The target is a bacterial LysR family transcriptional regulator, possibly a single domain of it: MPVNFDLTELYAFRALREYGNFRLAAESICLSQSALSRRIEKLEAALGTKLFDRTTRRVTLTLYGQPFADR

The starting design is a 92-residue minibinder: PSEELVEKMKEIIKENFGEEGLRAVKAIKVRNGVYAVAFMSDKGNAYIVVYDEEEGSFLFVEKPKDEEELREMHDIIVELSEVLSEALEEQQ

Predicted structure:
């Protein structure tokens, strides 16, 4: 069965979240900026929402760290 | 996720990887209608599946190569679910 994203999209997401900058994130995982953008767009399309256009200016992920406590 | 969904995820793992004897070991609600579940087999293999109930489709089906990669994938999916919660609130 076809899938909508794979591991490469997840690693792209983590890199962009960590660096907050497309150029730096792409370099960290050895991609061009266009390749990084395509992976992020693929992930956003699969999930039906934007993750980074305006969100990269808002870094609030630490407020939602509860999933580890629910283990 | 429902027991029916978990069994559907086990079936896709069997189809893609030929693995049986799976137990769900962790589940994350990525967002309303989208679930991620981690599985372990009796042979020690691990798998992660993400399913979208609204679209009726598998978003992600992968076999981490080891326990470290399994933890990385799990952590990224948790972070993704947190970002999605914020993004959906901002868009509404």
């Amino acid at each position: 069965m076809p899938v909508n994203f794979d591991l490469t999209e997840l690693y792209a997401f983590r890199a962009l979240r960590e660096y907050g900058n497309f150029r730096l994130a792409a370099e960290s995982i050895c991609l061009s900026q266009s390749a990084l953008s395509r992976r992020i767009e693929k992930l956003e399309a699969a999930l039906g929402t934007k993750l980074f256009d305006r969100t990269t200016r808002r870094v609030t992920l630490t407020l939602y760290g509860q999933p580890f406590a629910d283990r | 996720p429902s027991e029916e969904l978990v069994e559907k995820m086990k079936e896709i793992i069997k189809e893609n990887f030929g693995e049986e004897g799976l137990r769900a070991v962790k589940a994350i609600k990525v967002r309303n209608g989208v679930y991620a579940v981690a599985f372990m087999s009796d042979k020690g293999n691990a798998y992660i599946v993400v399913y979208d109930e609204e679209e009726g489709s598998f978003l992600f089906v992968e076999k981490p190569k080891d326990e470290e990669e399994l933890r990385e994938m799990h952590d990224i999916i948790v972070e993704l679910s947190e970002v999605l919660s914020e993004a959906l609130e901002e868009q509404q």

The site includes the target's N-terminal loop (Met1 to Asp6), a helical face from Leu7 to Arg17, and a patch from Leu43 to Leu51. The binder meets it mainly with strand 4 and helix 2. All structures and binding changes here come from computation, with nothing measured in the lab. Each design applies substitutions to the working design, the best binder so far, and is compared with it.

Is F58L+F60V+E72D+I77K predicted to bind more strongly? Phe58 touches target Met1, Phe60 covers target Phe5, Asp6, Leu7 and Leu10, Glu72 hydrogen-bonds to target Tyr11, and Ile77 meets target Leu10.

Prediction: No, far more weakly. No reliable complex emerges. Lost hydrophobic packing is a plausible cause, though no single substitution can be blamed.

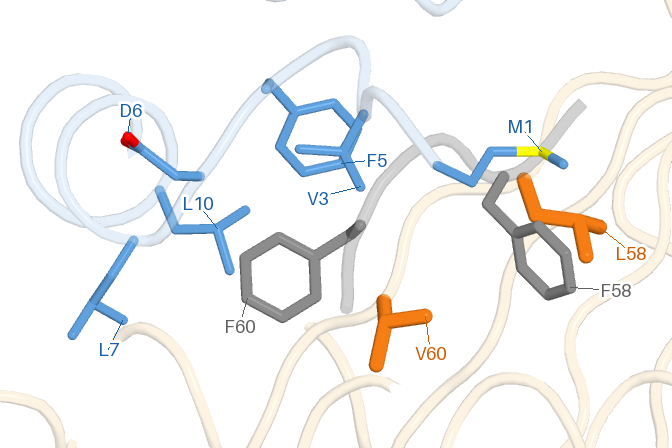
F60V and F58L overlaid on the earlier pose near target Met1, Phe5 and Leu10, with old side chains gray, new ones orange and target residues blue. These views use one predicted model apiece and draw its polar contacts as dashes; the text goes by what most predictions agree on, which may be fewer bonds.

How does E69D+L84Q affect binding? Glu69 grazes target Leu7 and Tyr11, while Leu84 rests against target Leu47, Thr49 and Leu51.

Prediction: Very negatively. The binder finds no convincing placement, perhaps because polar glutamine suits that greasy patch poorly.

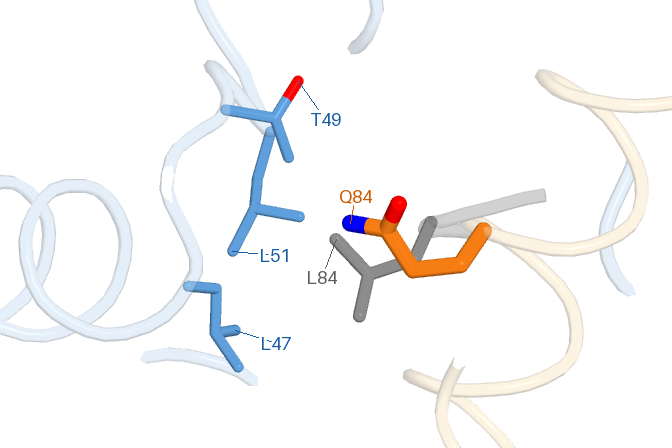
L84Q overlaid on the earlier pose, by target Leu47, Thr49 and Leu51.

Is E79D better, worse or a tie? Glu79 forms a salt bridge with target Arg17.

Prediction: A tie. The shorter aspartate keeps the bridge and touches target Phe13, so either acid seems to serve.

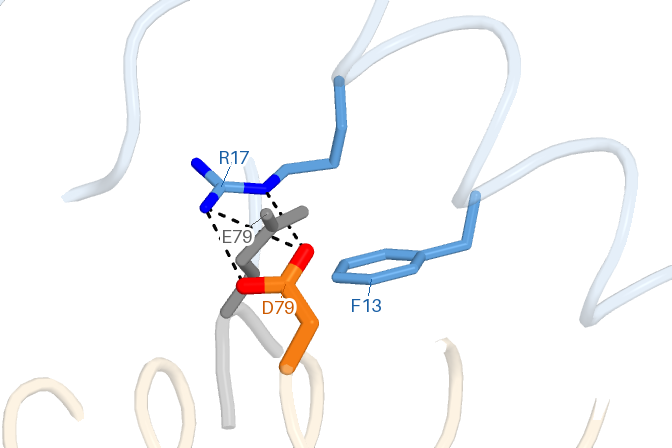
E79D with target Phe13 and Arg17.

Does L59R+E79M+L80I+L84K compromise binding? Leu59 pairs its backbone with target Asn4 and Phe5, and Glu79 bridges to target Arg17. Leu80 contacts target Phe13, Leu43, Leu47 and Leu51, with Leu84 sharing the last two.

Prediction: Yes, severely. The binding mode becomes uncertain. Two leucines turn into charged residues and a salt-bridge partner disappears, and any of the changes could contribute.

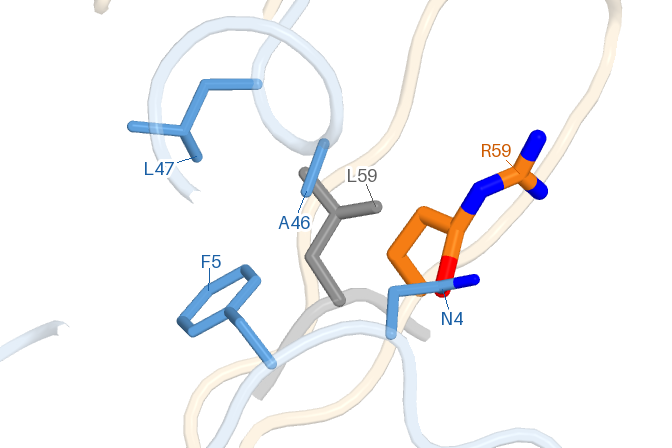
L59R near target Asn4, Phe5 and Leu47.

Should M73I bind more strongly? Met73 lies against target Leu7.

Prediction: Yes, it appears to. Isoleucine keeps that contact, and binder Glu62 now touches the same leucine. A less flexible side chain may fit more snugly. M73I enters the working design.

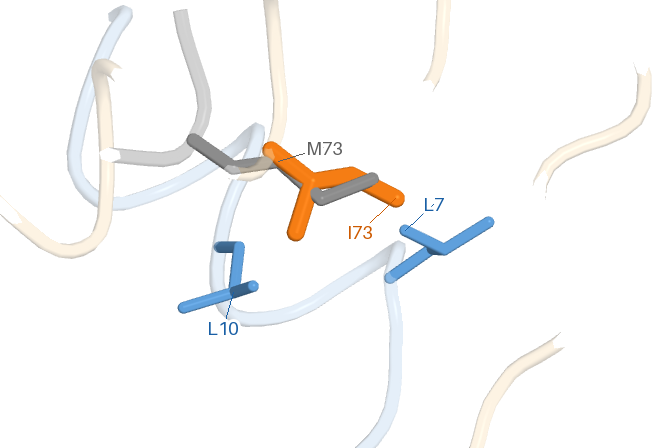
M73I with target Leu7 and Leu10.

What is the impact of F58L+F60N? Phe58 now only brushes target Pro2 to Asn4, while Phe60 spans target Phe5 to Leu7 and Leu10.

Prediction: Negative, most likely. Leu58 reaches target Met1 and Val3. Asn60 hydrogen-bonds to the backbone of target Phe5 but loses both leucines, probably a poor trade.

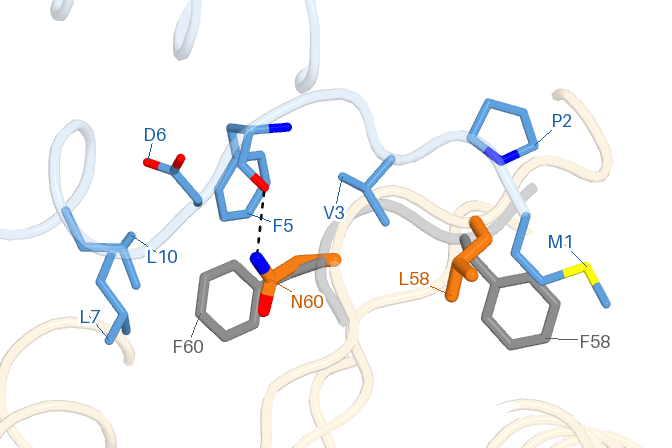
F60N and F58L near target Met1, Val3, Phe5 and Leu10.

Which tag fits L22F: better, worse or tie? Leu22, on strand 1, has no lasting contact with the target.

Prediction: Tie. Phenylalanine makes none either.

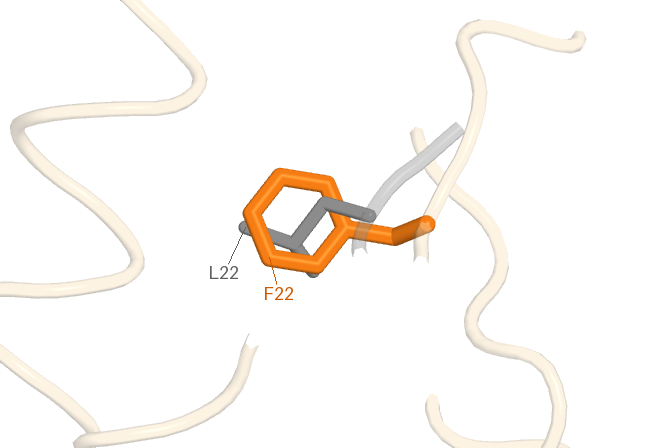
L22F, with no target residue near enough to draw.

Does L84V weaken binding? Leu84 currently touches target Thr49 and Leu51.

Prediction: No, it strengthens it. Valine keeps only Thr49, while binder Leu80 picks up target Leu43. A smaller nonpolar neighbor may let Leu80 settle in. L84V is carried forward.

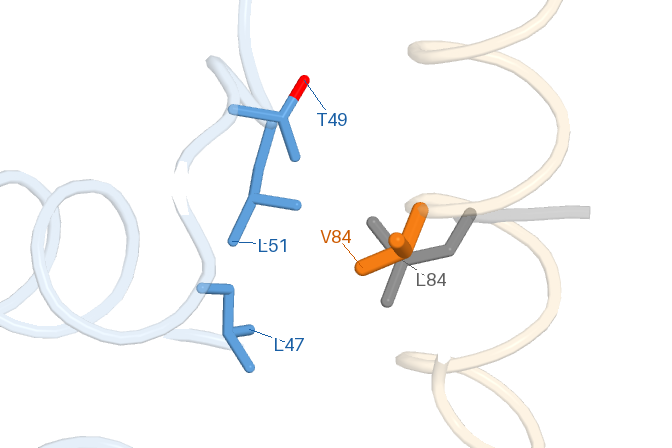
L84V with target Leu47, Thr49 and Leu51.

Is R31E+A87G expected to bind more tightly? Arg31 hydrogen-bonds to the backbone of target Leu47, and Ala87 touches target Thr49.

Prediction: No, more weakly. Glu31 leans on that leucine without the hydrogen bond, and Gly87 loses its contact. Glycine may also loosen helix 2, but the effects cannot be separated.

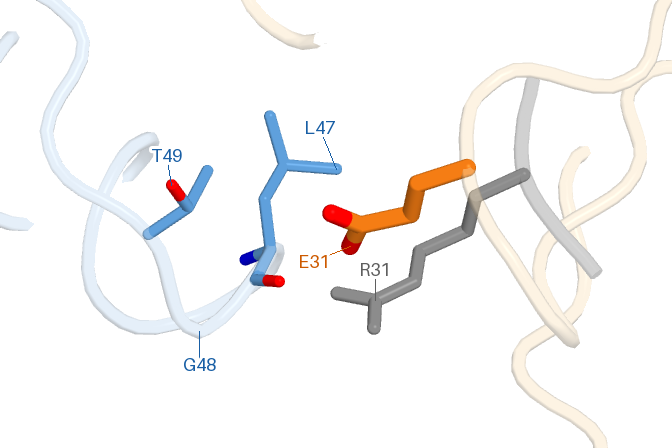
R31E near target Leu47, Gly48 and Thr49.

How does L59E change binding? Leu59 lies against target Asn4 and Phe5 and forms backbone hydrogen bonds with both.

Prediction: Much for the worse. Glutamate holds Phe5 but loses Asn4. Although the pairing uses backbone atoms, a charged side chain seems to disturb it, which would fit the earlier design containing L59R.

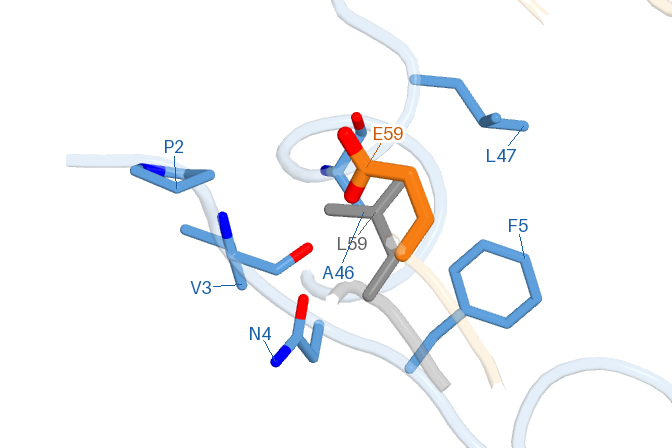
L59E with target Asn4, Phe5 and Leu47.

Does L80Y come out better, worse or tied? Leu80 sits among target Phe13, Leu43, Leu47 and Leu51.

Prediction: Far worse. No dependable pose is found. This nonpolar pocket probably cannot accommodate tyrosine's larger ring and hydroxyl group.

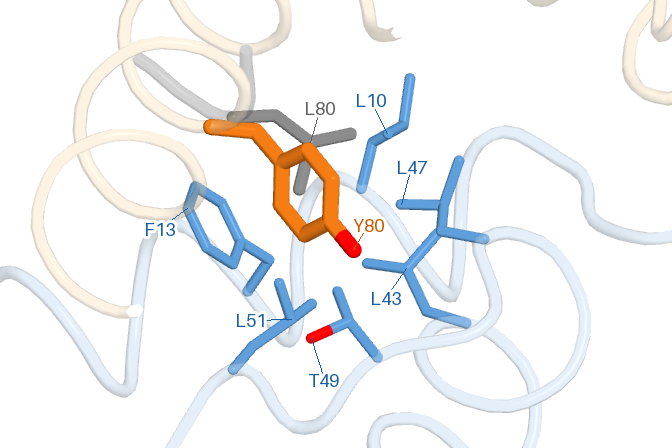
L80Y overlaid on the earlier pose, among target Phe13, Leu43, Leu47 and Leu51.

Does F60H+Q91N compromise binding? Phe60 covers target Phe5, Asp6, Leu7 and Leu10, and Gln91 hydrogen-bonds to target Thr49.

Prediction: Yes, badly. His60 touches target Asp6 and bonds to the Phe5 backbone but, like asparagine, gives up both leucines. Binder Ile77 gains target Leu10, while the shorter Asn91 loses Thr49. Either substitution could account for the drop.

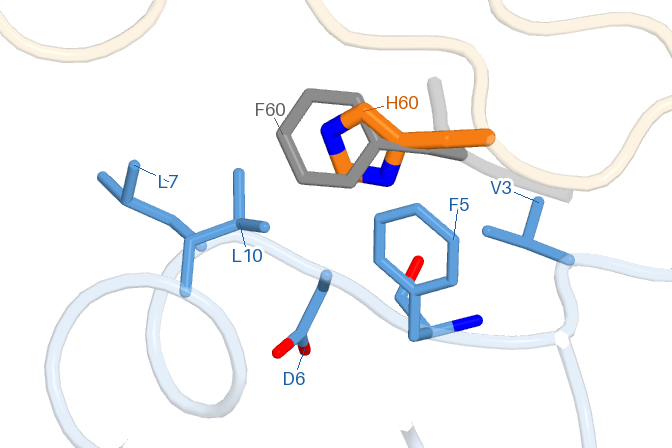
F60H with target Phe5, Asp6, Leu7 and Leu10.

Is R31G predicted to bind more strongly? Arg31 supplies the hydrogen bond to target Leu47.

Prediction: No, it appears comparable. Glycine makes no steady contact, so that bond looks dispensable. The R31E+A87G setback therefore more likely came from the added negative charge or from Gly87.

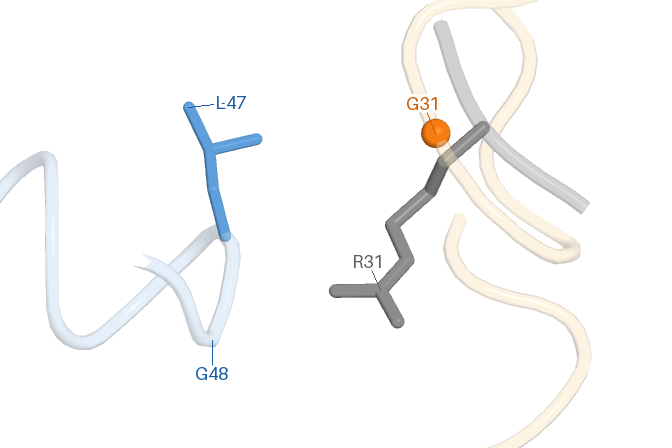
R31G near target Leu47 and Gly48.

What does F58Y+I77P+V84I+Q91A do to binding? Phe58 touches target Met1, Ile77 skims target Leu10, and Val84 and Gln91 both engage target Thr49.

Prediction: It does great harm, leaving no credible complex. Proline tends to break helices, so Pro77 is a natural suspect, though it is never tried alone.

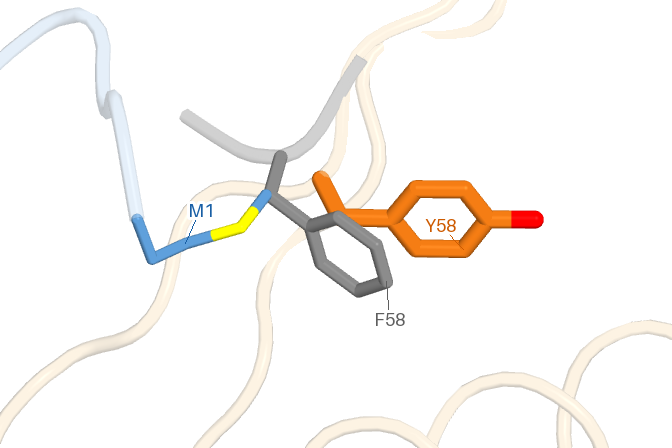
F58Y overlaid on the earlier pose, beside target Met1.

Is F58L+S81A better, worse or a tie? Phe58 rests on target Met1, and Ser81 has no regular target partner.

Prediction: Better. Leu58 touches target Met1 and Val3 and pairs its backbone with target Asn4, while binder Val61 lets go of Val3. Ala81 makes no contact but may steady helix 2. Either could help, and the earlier F58L designs may have suffered mainly from losing Phe60. Both substitutions join the working design.

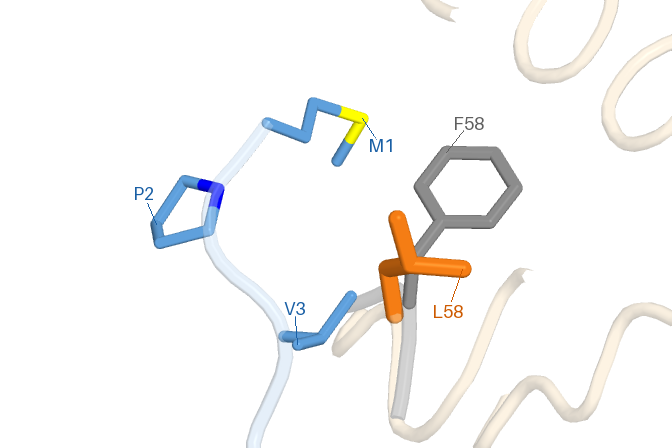
F58L with target Met1, Pro2 and Val3.

Does Q91E weaken binding? Gln91 hydrogen-bonds to target Thr49.

Prediction: No, binding is about unchanged. Glutamate has the same reach and keeps the bond.

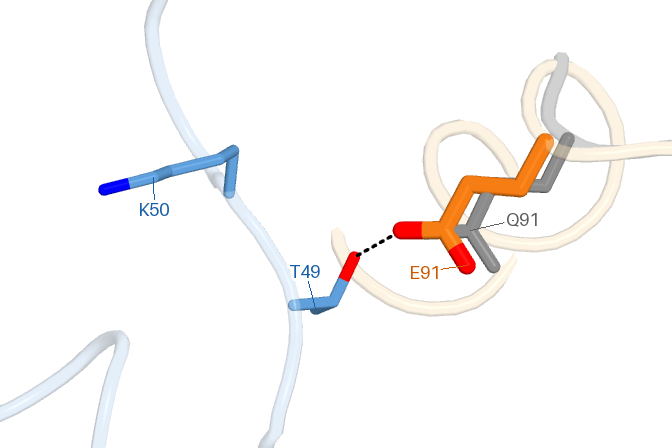
Q91E near target Thr49 and Lys50, with the old binder overlaid on the new pose.

Should F60L bind more strongly? Phe60 contacts target Phe5, Asp6, Leu7 and Leu10.

Prediction: No, more weakly. Leucine misses target Leu10, although binder Ile77 picks it up. Binder Glu69 bonds to target Tyr11, and binder Glu62 nears the like-charged target Asp6. Every replacement of Phe60 has come with a setback, suggesting this spot needs a large nonpolar ring.

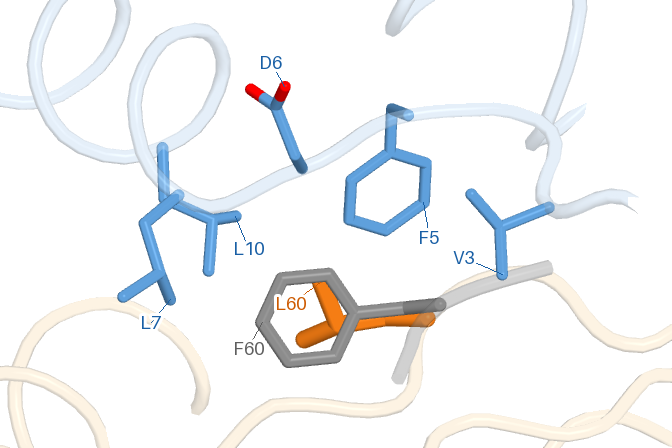
F60L with target Phe5, Asp6, Leu7 and Leu10.

How does V50M+E69Q+E79D+Q91E affect binding? Val50, on strand 3, has no steady target contact, and Glu69 grazes target Leu7 and Tyr11. Glu79 touches target Phe13 and bridges to target Arg17, and Gln91 bonds to target Thr49.

Prediction: Positively, most likely. Met50 reaches target Phe5, Gln69 hydrogen-bonds to target Tyr11, and binder Glu72 gains packing against target Tyr11 and Arg14. Asp79 and Glu91 keep their polar partners. Those two were neutral alone, which points toward V50M or E69Q without isolating either. All four are kept.

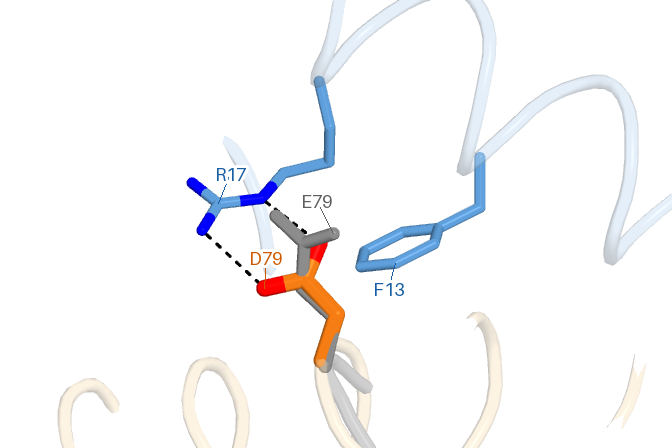
E79D beside target Phe13 and Arg17.

The best design overall carries V50M+F58L+E69Q+M73I+E79D+S81A+L84V+Q91E and is predicted to bind far better than the start, with a confidently modelled interface: PSEELVEKMKEIIKENFGEEGLRAVKAIKVRNGVYAVAFMSDKGNAYIVMYDEEEGSLLFVEKPKDEEQLREIHDIIVDLAEVVSEALEEEQ

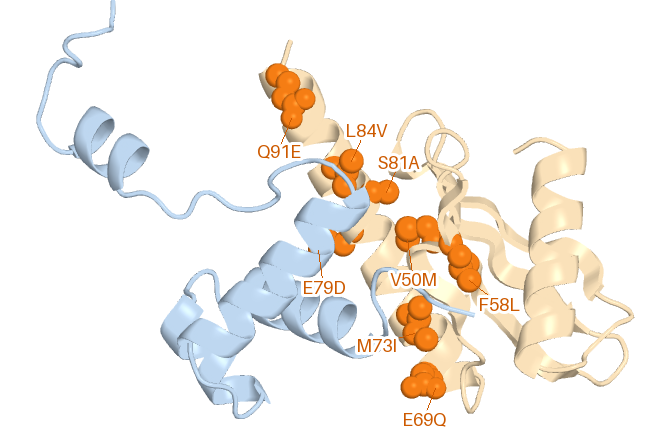
The final complex, with the target pale blue, the binder pale orange and side chains that differ from the start as orange spheres.

For this target, the predictions favor a strand paired with its N-terminal loop and a helix laid across its hydrophobic face. On the binder's strand, Leu58 and Leu59 make backbone bonds to target Asn4 and Phe5, and Phe60 reaches across to target Leu7 and Leu10, with Met50 alongside on Phe5. The helix does best with nonpolar residues of the right size: Ile73 on target Leu7, leucine at 80 in the pocket around target Phe13 and Leu47, and a compact valine at 84. Ile76 and Val83 add packing but were never varied.

The polar rim looks more forgiving. Either acid at binder position 79 pairs with target Arg17, glutamine or glutamate at 91 reaches target Thr49, and Gln69 and Glu72 meet target Tyr11. The predictions argue against charge at 59, smaller or polar residues at 60, and tyrosine at 80. With less certainty, since these came only in combinations, they also disfavor polar residues at 84 and proline or glycine within helix 2.